# Substitutions in a minibinder against MraZ

The target was the transcriptional regulator MraZ from Verrucomicrobiales, possibly a single domain of it. Its site consisted mainly of strands and loops rich in basic side chains.

Target sequence: MTTYEHTLEGVYEHKMDPKCRVSVPSDWRVTAGSGTLRLMRSNAYKLPTLRVLTEQEFATILGEIQNRSDWTPAQRRMMSGKLYSDCQKTKLNPQGKLLVPKALCSHPNIEPEGQVTLVGRGAYFEIISPDNYEEMRVREEAEIAELNAEMDIF

Starting minibinder, 89 residues: SSPIFRQLAARTKAIIELLKNARSNADLDEVLDRLFKLAYDLFDNGYKDDSETAADILMDFLQGGAYTYKGYQEFLADMEKLLKKMEAQ

Co-folded model of the target and the binder:
Amino acid sequence: MTTYEHTLEGVYEHKMDPKCRVSVPSDWRVTAGSGTLRLMRSNAYKLPTLRVLTEQEFATILGEIQNRSDWTPAQRRMMSGKLYSDCQKTKLNPQGKLLVPKALCSHPNIEPEGQVTLVGRGAYFEIISPDNYEEMRVREEAEIAELNAEMDIF
Amino acid sequence: SSPIFRQLAARTKAIIELLKNARSNADLDEVLDRLFKLAYDLFDNGYKDDSETAADILMDFLQGGAYTYKGYQEFLADMEKLLKKMEAQ
């Protein structure tokens, strides 16, 4: 029905298989298995990741680019062009494995038969090397410290 | 073979005919959608080996692209091999 009931939560460690496939947590498969997914070369806290997008989340990002009233039409076209060129379509197979094309593996420094970390982000998830995930946690803690001081949620 | 399995094999054959007649990206997207659904239906009916083969063909196609003559030939050959395997069961 809606993404509210199927948010992508938690952090999981898995091993990629020899064919560059990674198991997706069963809790995420309702959202991730509903159609075409996109892998996007991205960064979190300046660390390289692959962001895994549903069609809905891809459309949301594209709409945000297209609605930037502070950009010229040429700037909006440059950003949407890059979004399309940095994404590659993929699917979740019936066994719950996601294909990660080998051409995309170099960006987040992951490899066949290697360990990867899957990080839930609510509307999407990210694939990152375990070493970079440990660094990301440190950077994330530092970036949110002042915000969290008022709310004391974390 | 069961009547459901013969229906799945007939769907495989229909996908092959669509692939042979594909002339645009939209035609190929239709082939991909039907192959995707076939892989899930094979899995849901307990034909896990054939489901994995169908999913592998799909994923190889997504990695390599089928718009080259060689990519199209490999995709078609893989699909025909799958059908032959299904018909032998």

The binder's second helix lay against target residues Lys91 to Gln95, while its third reached target Lys19, Arg21, Leu99 and Pro101. Nothing was measured in the laboratory: every structure and effect was computed.

## 1. Binder position 39

Isoleucine in place of Ala39 had a negative predicted effect. This second-helix alanine had rested against target Pro94, whereas the variant could not be placed reliably. A branched side chain may have been too bulky there.

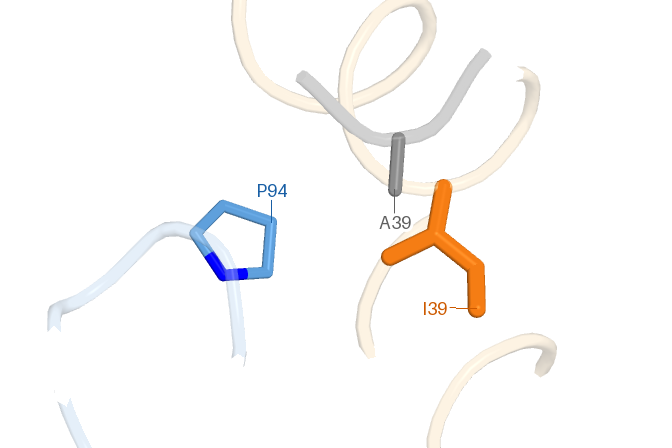
Isoleucine (orange) in place of Ala39 (gray), with target Pro94 (blue). Only one of the repeated predictions is pictured each time, with dashes for its possible hydrogen bonds; some don't hold up in repeat predictions, and the text doesn't count them.

## 2. Binder position 52

With glycine in place of Glu52, the predicted effect was negative. The glutamate, in the third helix, had only grazed target Arg21 and Gln95, which did little to explain why the variant lacked a dependable binding mode.

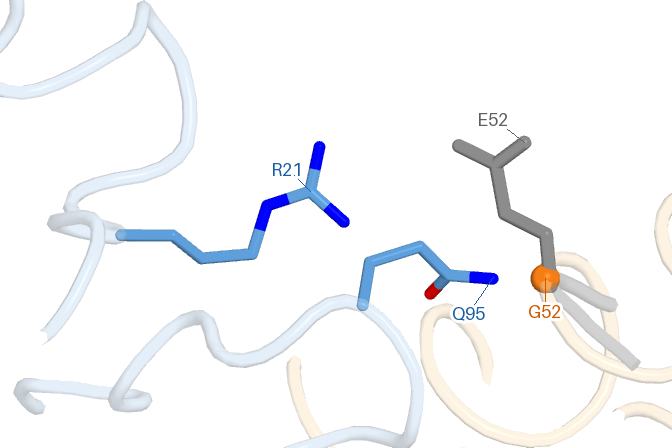
Glycine in place of Glu52, with target Arg21 and Gln95.

## 3. Binder position 40

Phenylalanine in place of Tyr40 was predicted to have a negative effect. From the second helix, tyrosine had hydrogen-bonded to the backbone of target Leu92 and Asn93 and leaned on Asn93 and Pro94. Without the hydroxyl, the binder's placement became uncertain, suggesting that those bonds anchored it.

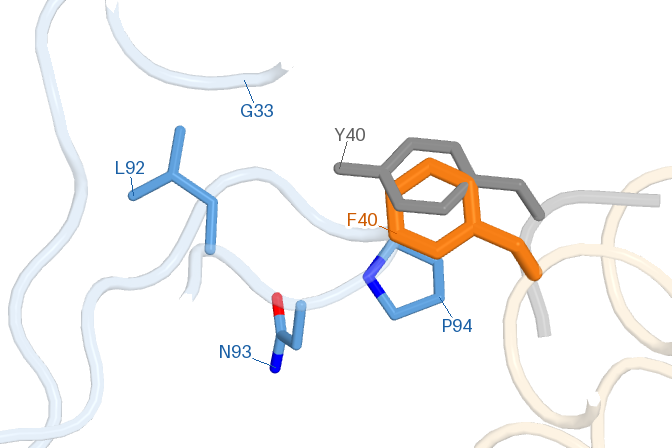
Phenylalanine in place of Tyr40, with target Gly33, Leu92, Asn93 and Pro94.

## 4. Binder position 51

The predicted effect of lysine in place of Ser51 was negative. The third-helix serine had brushed target Pro94 and Gln95, and no convincing complex emerged with lysine. An added positive charge may have suited this basic site poorly.

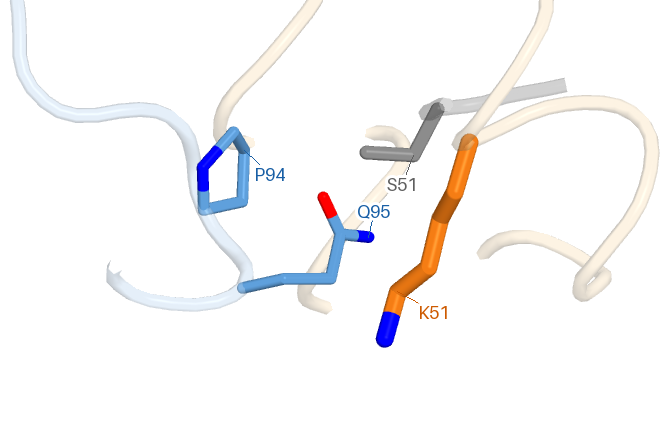
Lysine in place of Ser51, overlaid on the earlier design's pose, with target Pro94 and Gln95.

## 5. Binder position 52

Leucine in place of Glu52 gave a negative predicted effect. Glutamate's marginal contacts with target Arg21 and Gln95 gave way to an uncertain arrangement. Since both glycine and helix-friendly leucine fared worse, the lost charge may have mattered. The starting sequence remained the best design so far.

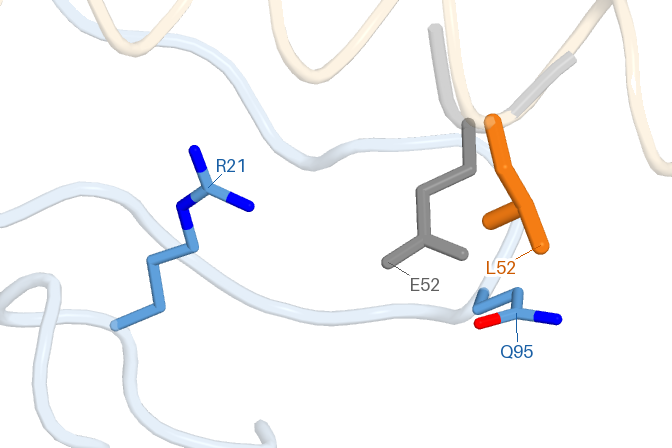
Leucine in place of Glu52, with target Arg21 and Gln95.

## 6. Binder position 58

Methionine in place of Leu58 had a positive predicted effect and was carried forward. The third-helix leucine had scarcely reached target Lys91, but methionine packed against it, perhaps through its greater length and flexibility. Elsewhere, binder Asp29 gained a salt bridge with target Lys89, and binder Phe36 met target Gly35.

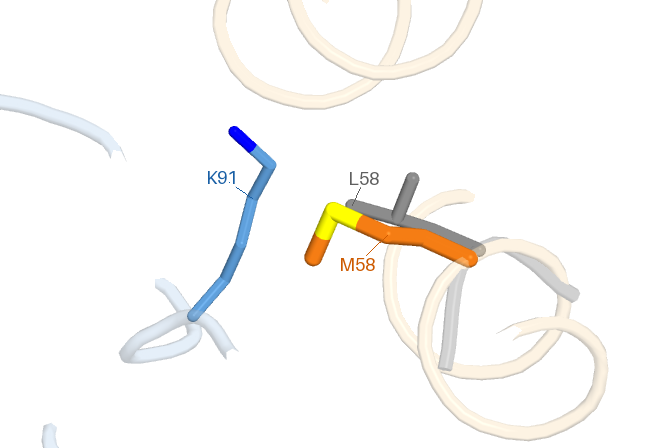
Methionine in place of Leu58, with target Lys91.

## 7. Binder position 59

For glutamate in place of Met59, the predicted effect was strongly positive. Methionine had lain against target Asn93 and Leu99. Glutamate kept the Leu99 contact, hydrogen-bonded to Asn93 and formed a salt bridge with target Arg21, apparently matching this partly polar patch better. Binder Asp33 also paired with target Lys91. This variant became the best design so far.

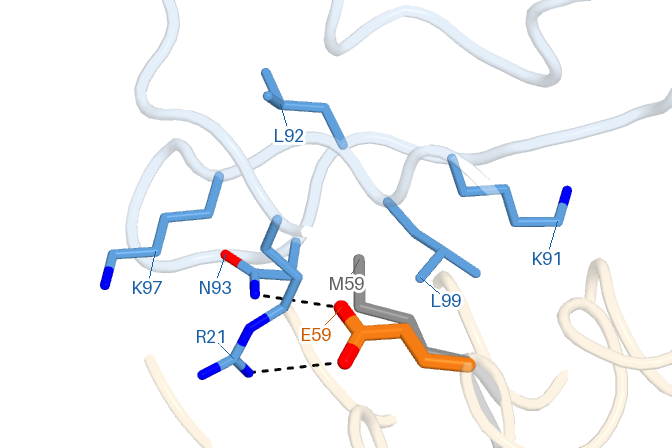
Glutamate in place of Met59, with target residues including Arg21, Asn93 and Leu99.

## 8. Binder positions 36, 59 and 62

Methionine in place of Phe36, glycine in place of Glu59 and methionine in place of Leu62 together had a negative predicted effect. Position 36 traded target Gly35 for Asn93, and position 62 kept only target Thr90. Glycine gave up the bonds to target Arg21 and Asn93, a plausible cost, although no substitution was isolated.

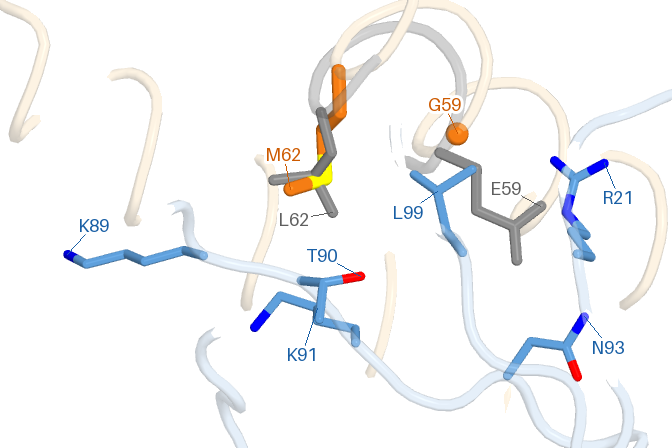
Methionine in place of Leu62 and glycine in place of Glu59, with target residues including Arg21, Thr90 and Asn93.

## 9. Binder position 62

Serine in place of Leu62 produced a strongly negative predicted effect. The third-helix leucine had packed against target Thr90 and Lys91, with a backbone hydrogen bond to Gln88; serine merely skimmed target Leu99. Binder Asp29, Phe36 and Met58 lost contacts while Glu52 and Asp60 gained others, suggesting that the binder shifted without leucine's nonpolar bulk.

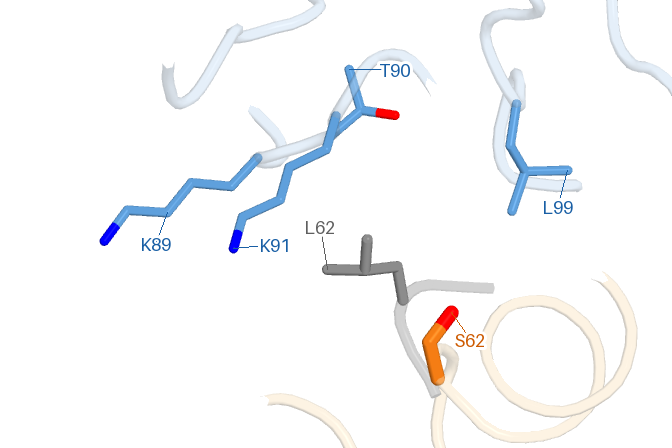
Serine in place of Leu62, with target Lys89, Thr90, Lys91 and Leu99.

## 10. Binder positions 36, 58 and 75

With methionine in place of Phe36, valine in place of Met58 and methionine in place of Phe75, the predicted effect was positive. Position 36, in the second helix, kept target Lys91 and exchanged Gly35 for Ser34 and Asn93. Valine preserved the packing against Lys91, while position 75, in the fourth helix, made no consistent target contact before or after. Binder Tyr40 gained contact with target Ser34 and a hydrogen bond to the Gly33 backbone. No substitution could be credited alone, and all three were carried forward.

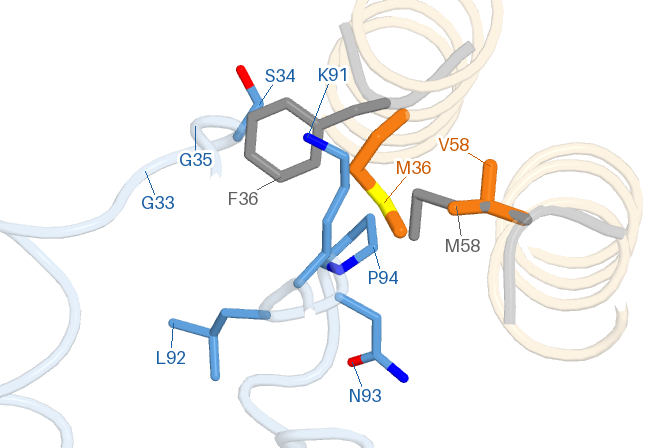
Methionine in place of Phe36 and valine in place of Met58, with target residues including Ser34, Lys91 and Asn93.

## 11. Binder position 62

The predicted effect of lysine in place of Leu62 was strongly negative. The side chain moved from target Thr90 to Leu99. Binder Asp60 and Gln63 gained bonds to target Lys19, but contacts with target Lys89, Thr36 and Ser34 were lost. As with serine, a polar residue seemed unable to hold leucine's place.

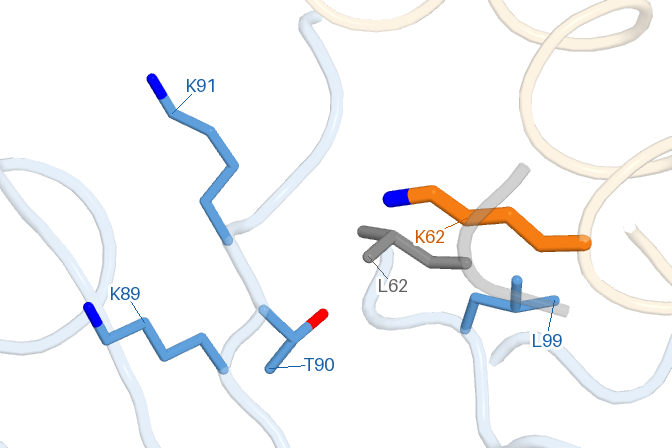
Lysine in place of Leu62, with target Lys89, Thr90, Lys91 and Leu99.

## 12. Binder positions 36, 37 and 67

Combining serine in place of Met36, threonine in place of Lys37 and glutamate in place of Tyr67 gave a negative predicted effect. Serine retained target Lys91 but lost Ser34 and Asn93. Position 37 still grazed target Ser34, and loop position 67 lost its faint contact with target Lys89. Reduced packing at position 36 may have contributed, though the substitutions were not separated.

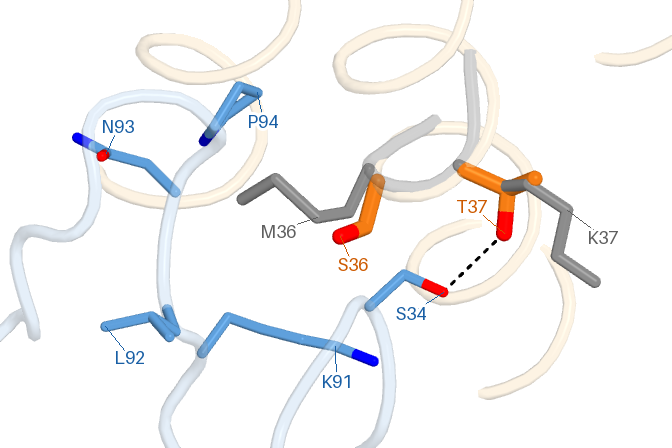
Serine in place of Met36 and threonine in place of Lys37, with target residues including Ser34, Lys91 and Asn93.

## 13. Binder position 51

Methionine in place of Ser51 was essentially neutral in predicted effect and was not kept. Serine had just reached target Pro94; methionine packed against Pro94 and Gln95. Binder Gln63 gained contact with target Lys102, while binder Tyr40 lost packing against target Leu92. This tolerance suggested that charge, more than size, had counted against lysine here.

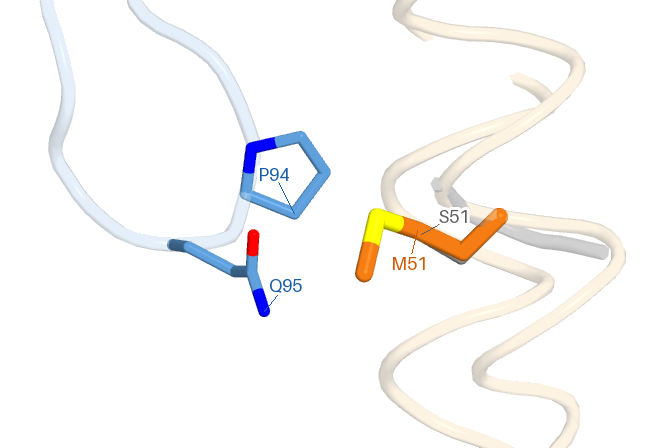
Methionine in place of Ser51, with target Pro94 and Gln95.

## 14. Binder position 59

Lysine in place of Glu59 had a strongly negative predicted effect. It lay against target Lys19, Arg21 and Leu99 but lacked glutamate's salt bridge to Arg21 and hydrogen bond to Asn93. The reversed charge probably turned attraction into repulsion.

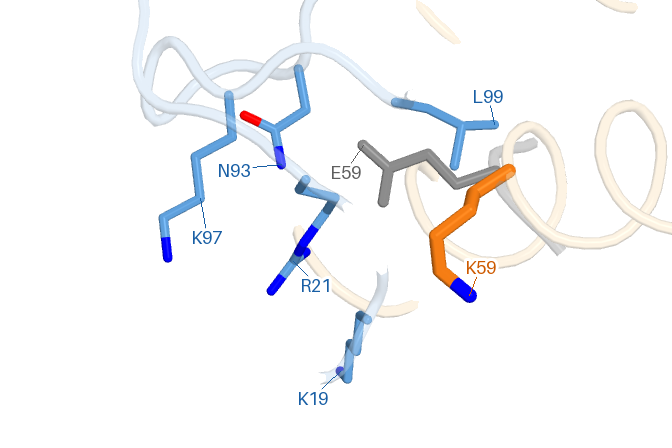
Lysine in place of Glu59, with target residues including Lys19, Arg21, Asn93 and Leu99.

## 15. Binder position 39

For glutamate in place of Ala39, the predicted effect was strongly negative. Alanine had sat against target Pro94, and the variant had no reliable placement. Together with the isoleucine result, this pointed to limited room.

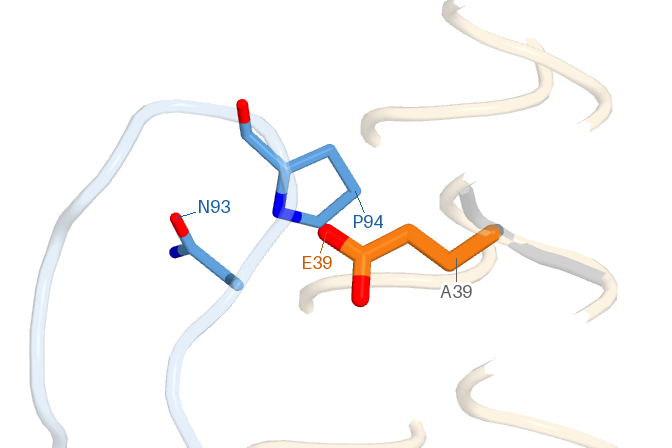
Glutamate in place of Ala39, overlaid on the earlier design's pose, with target Asn93 and Pro94.

## The best design and what the predictions favored

Variant 10 was best overall, ranking far above the start with a confidently predicted interface. It carried Met36, Val58, Glu59 and Met75.

Final sequence: SSPIFRQLAARTKAIIELLKNARSNADLDEVLDRLMKLAYDLFDNGYKDDSETAADIVEDFLQGGAYTYKGYQEMLADMEKLLKKMEAQ

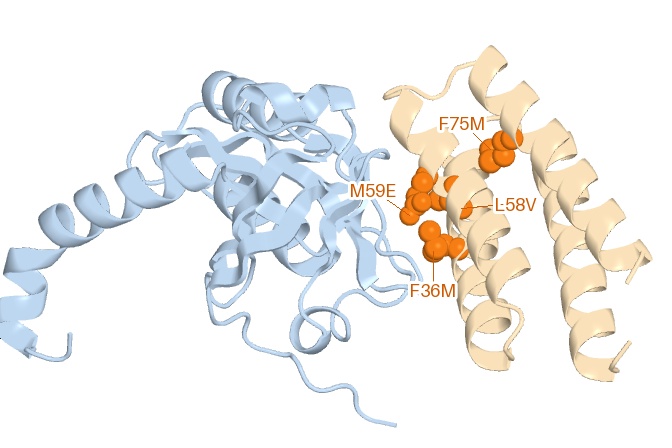
The final complex, with the target pale blue, the binder pale orange and side chains that differ from the start as orange spheres.

The predictions favored acidic binder residues facing the target's basic ones: Glu59 at Arg21, supported by Asp56 at Lys19 and Arg21, Asp29 at Lys89 and Asp33 at Lys91, although these aspartates were never varied. They also favored a small Ala39 against target Pro94, the Tyr40 hydroxyl on the target backbone, and nonpolar Leu62 against target Thr90. Nonpolar side chains at binder positions 36 and 58 packed against target Lys91. The changes to avoid in the binder, by these predictions, were lysine at 51, 59 or 62, serine at 62, larger residues at 39, and loss of Glu52 or the Tyr40 hydroxyl.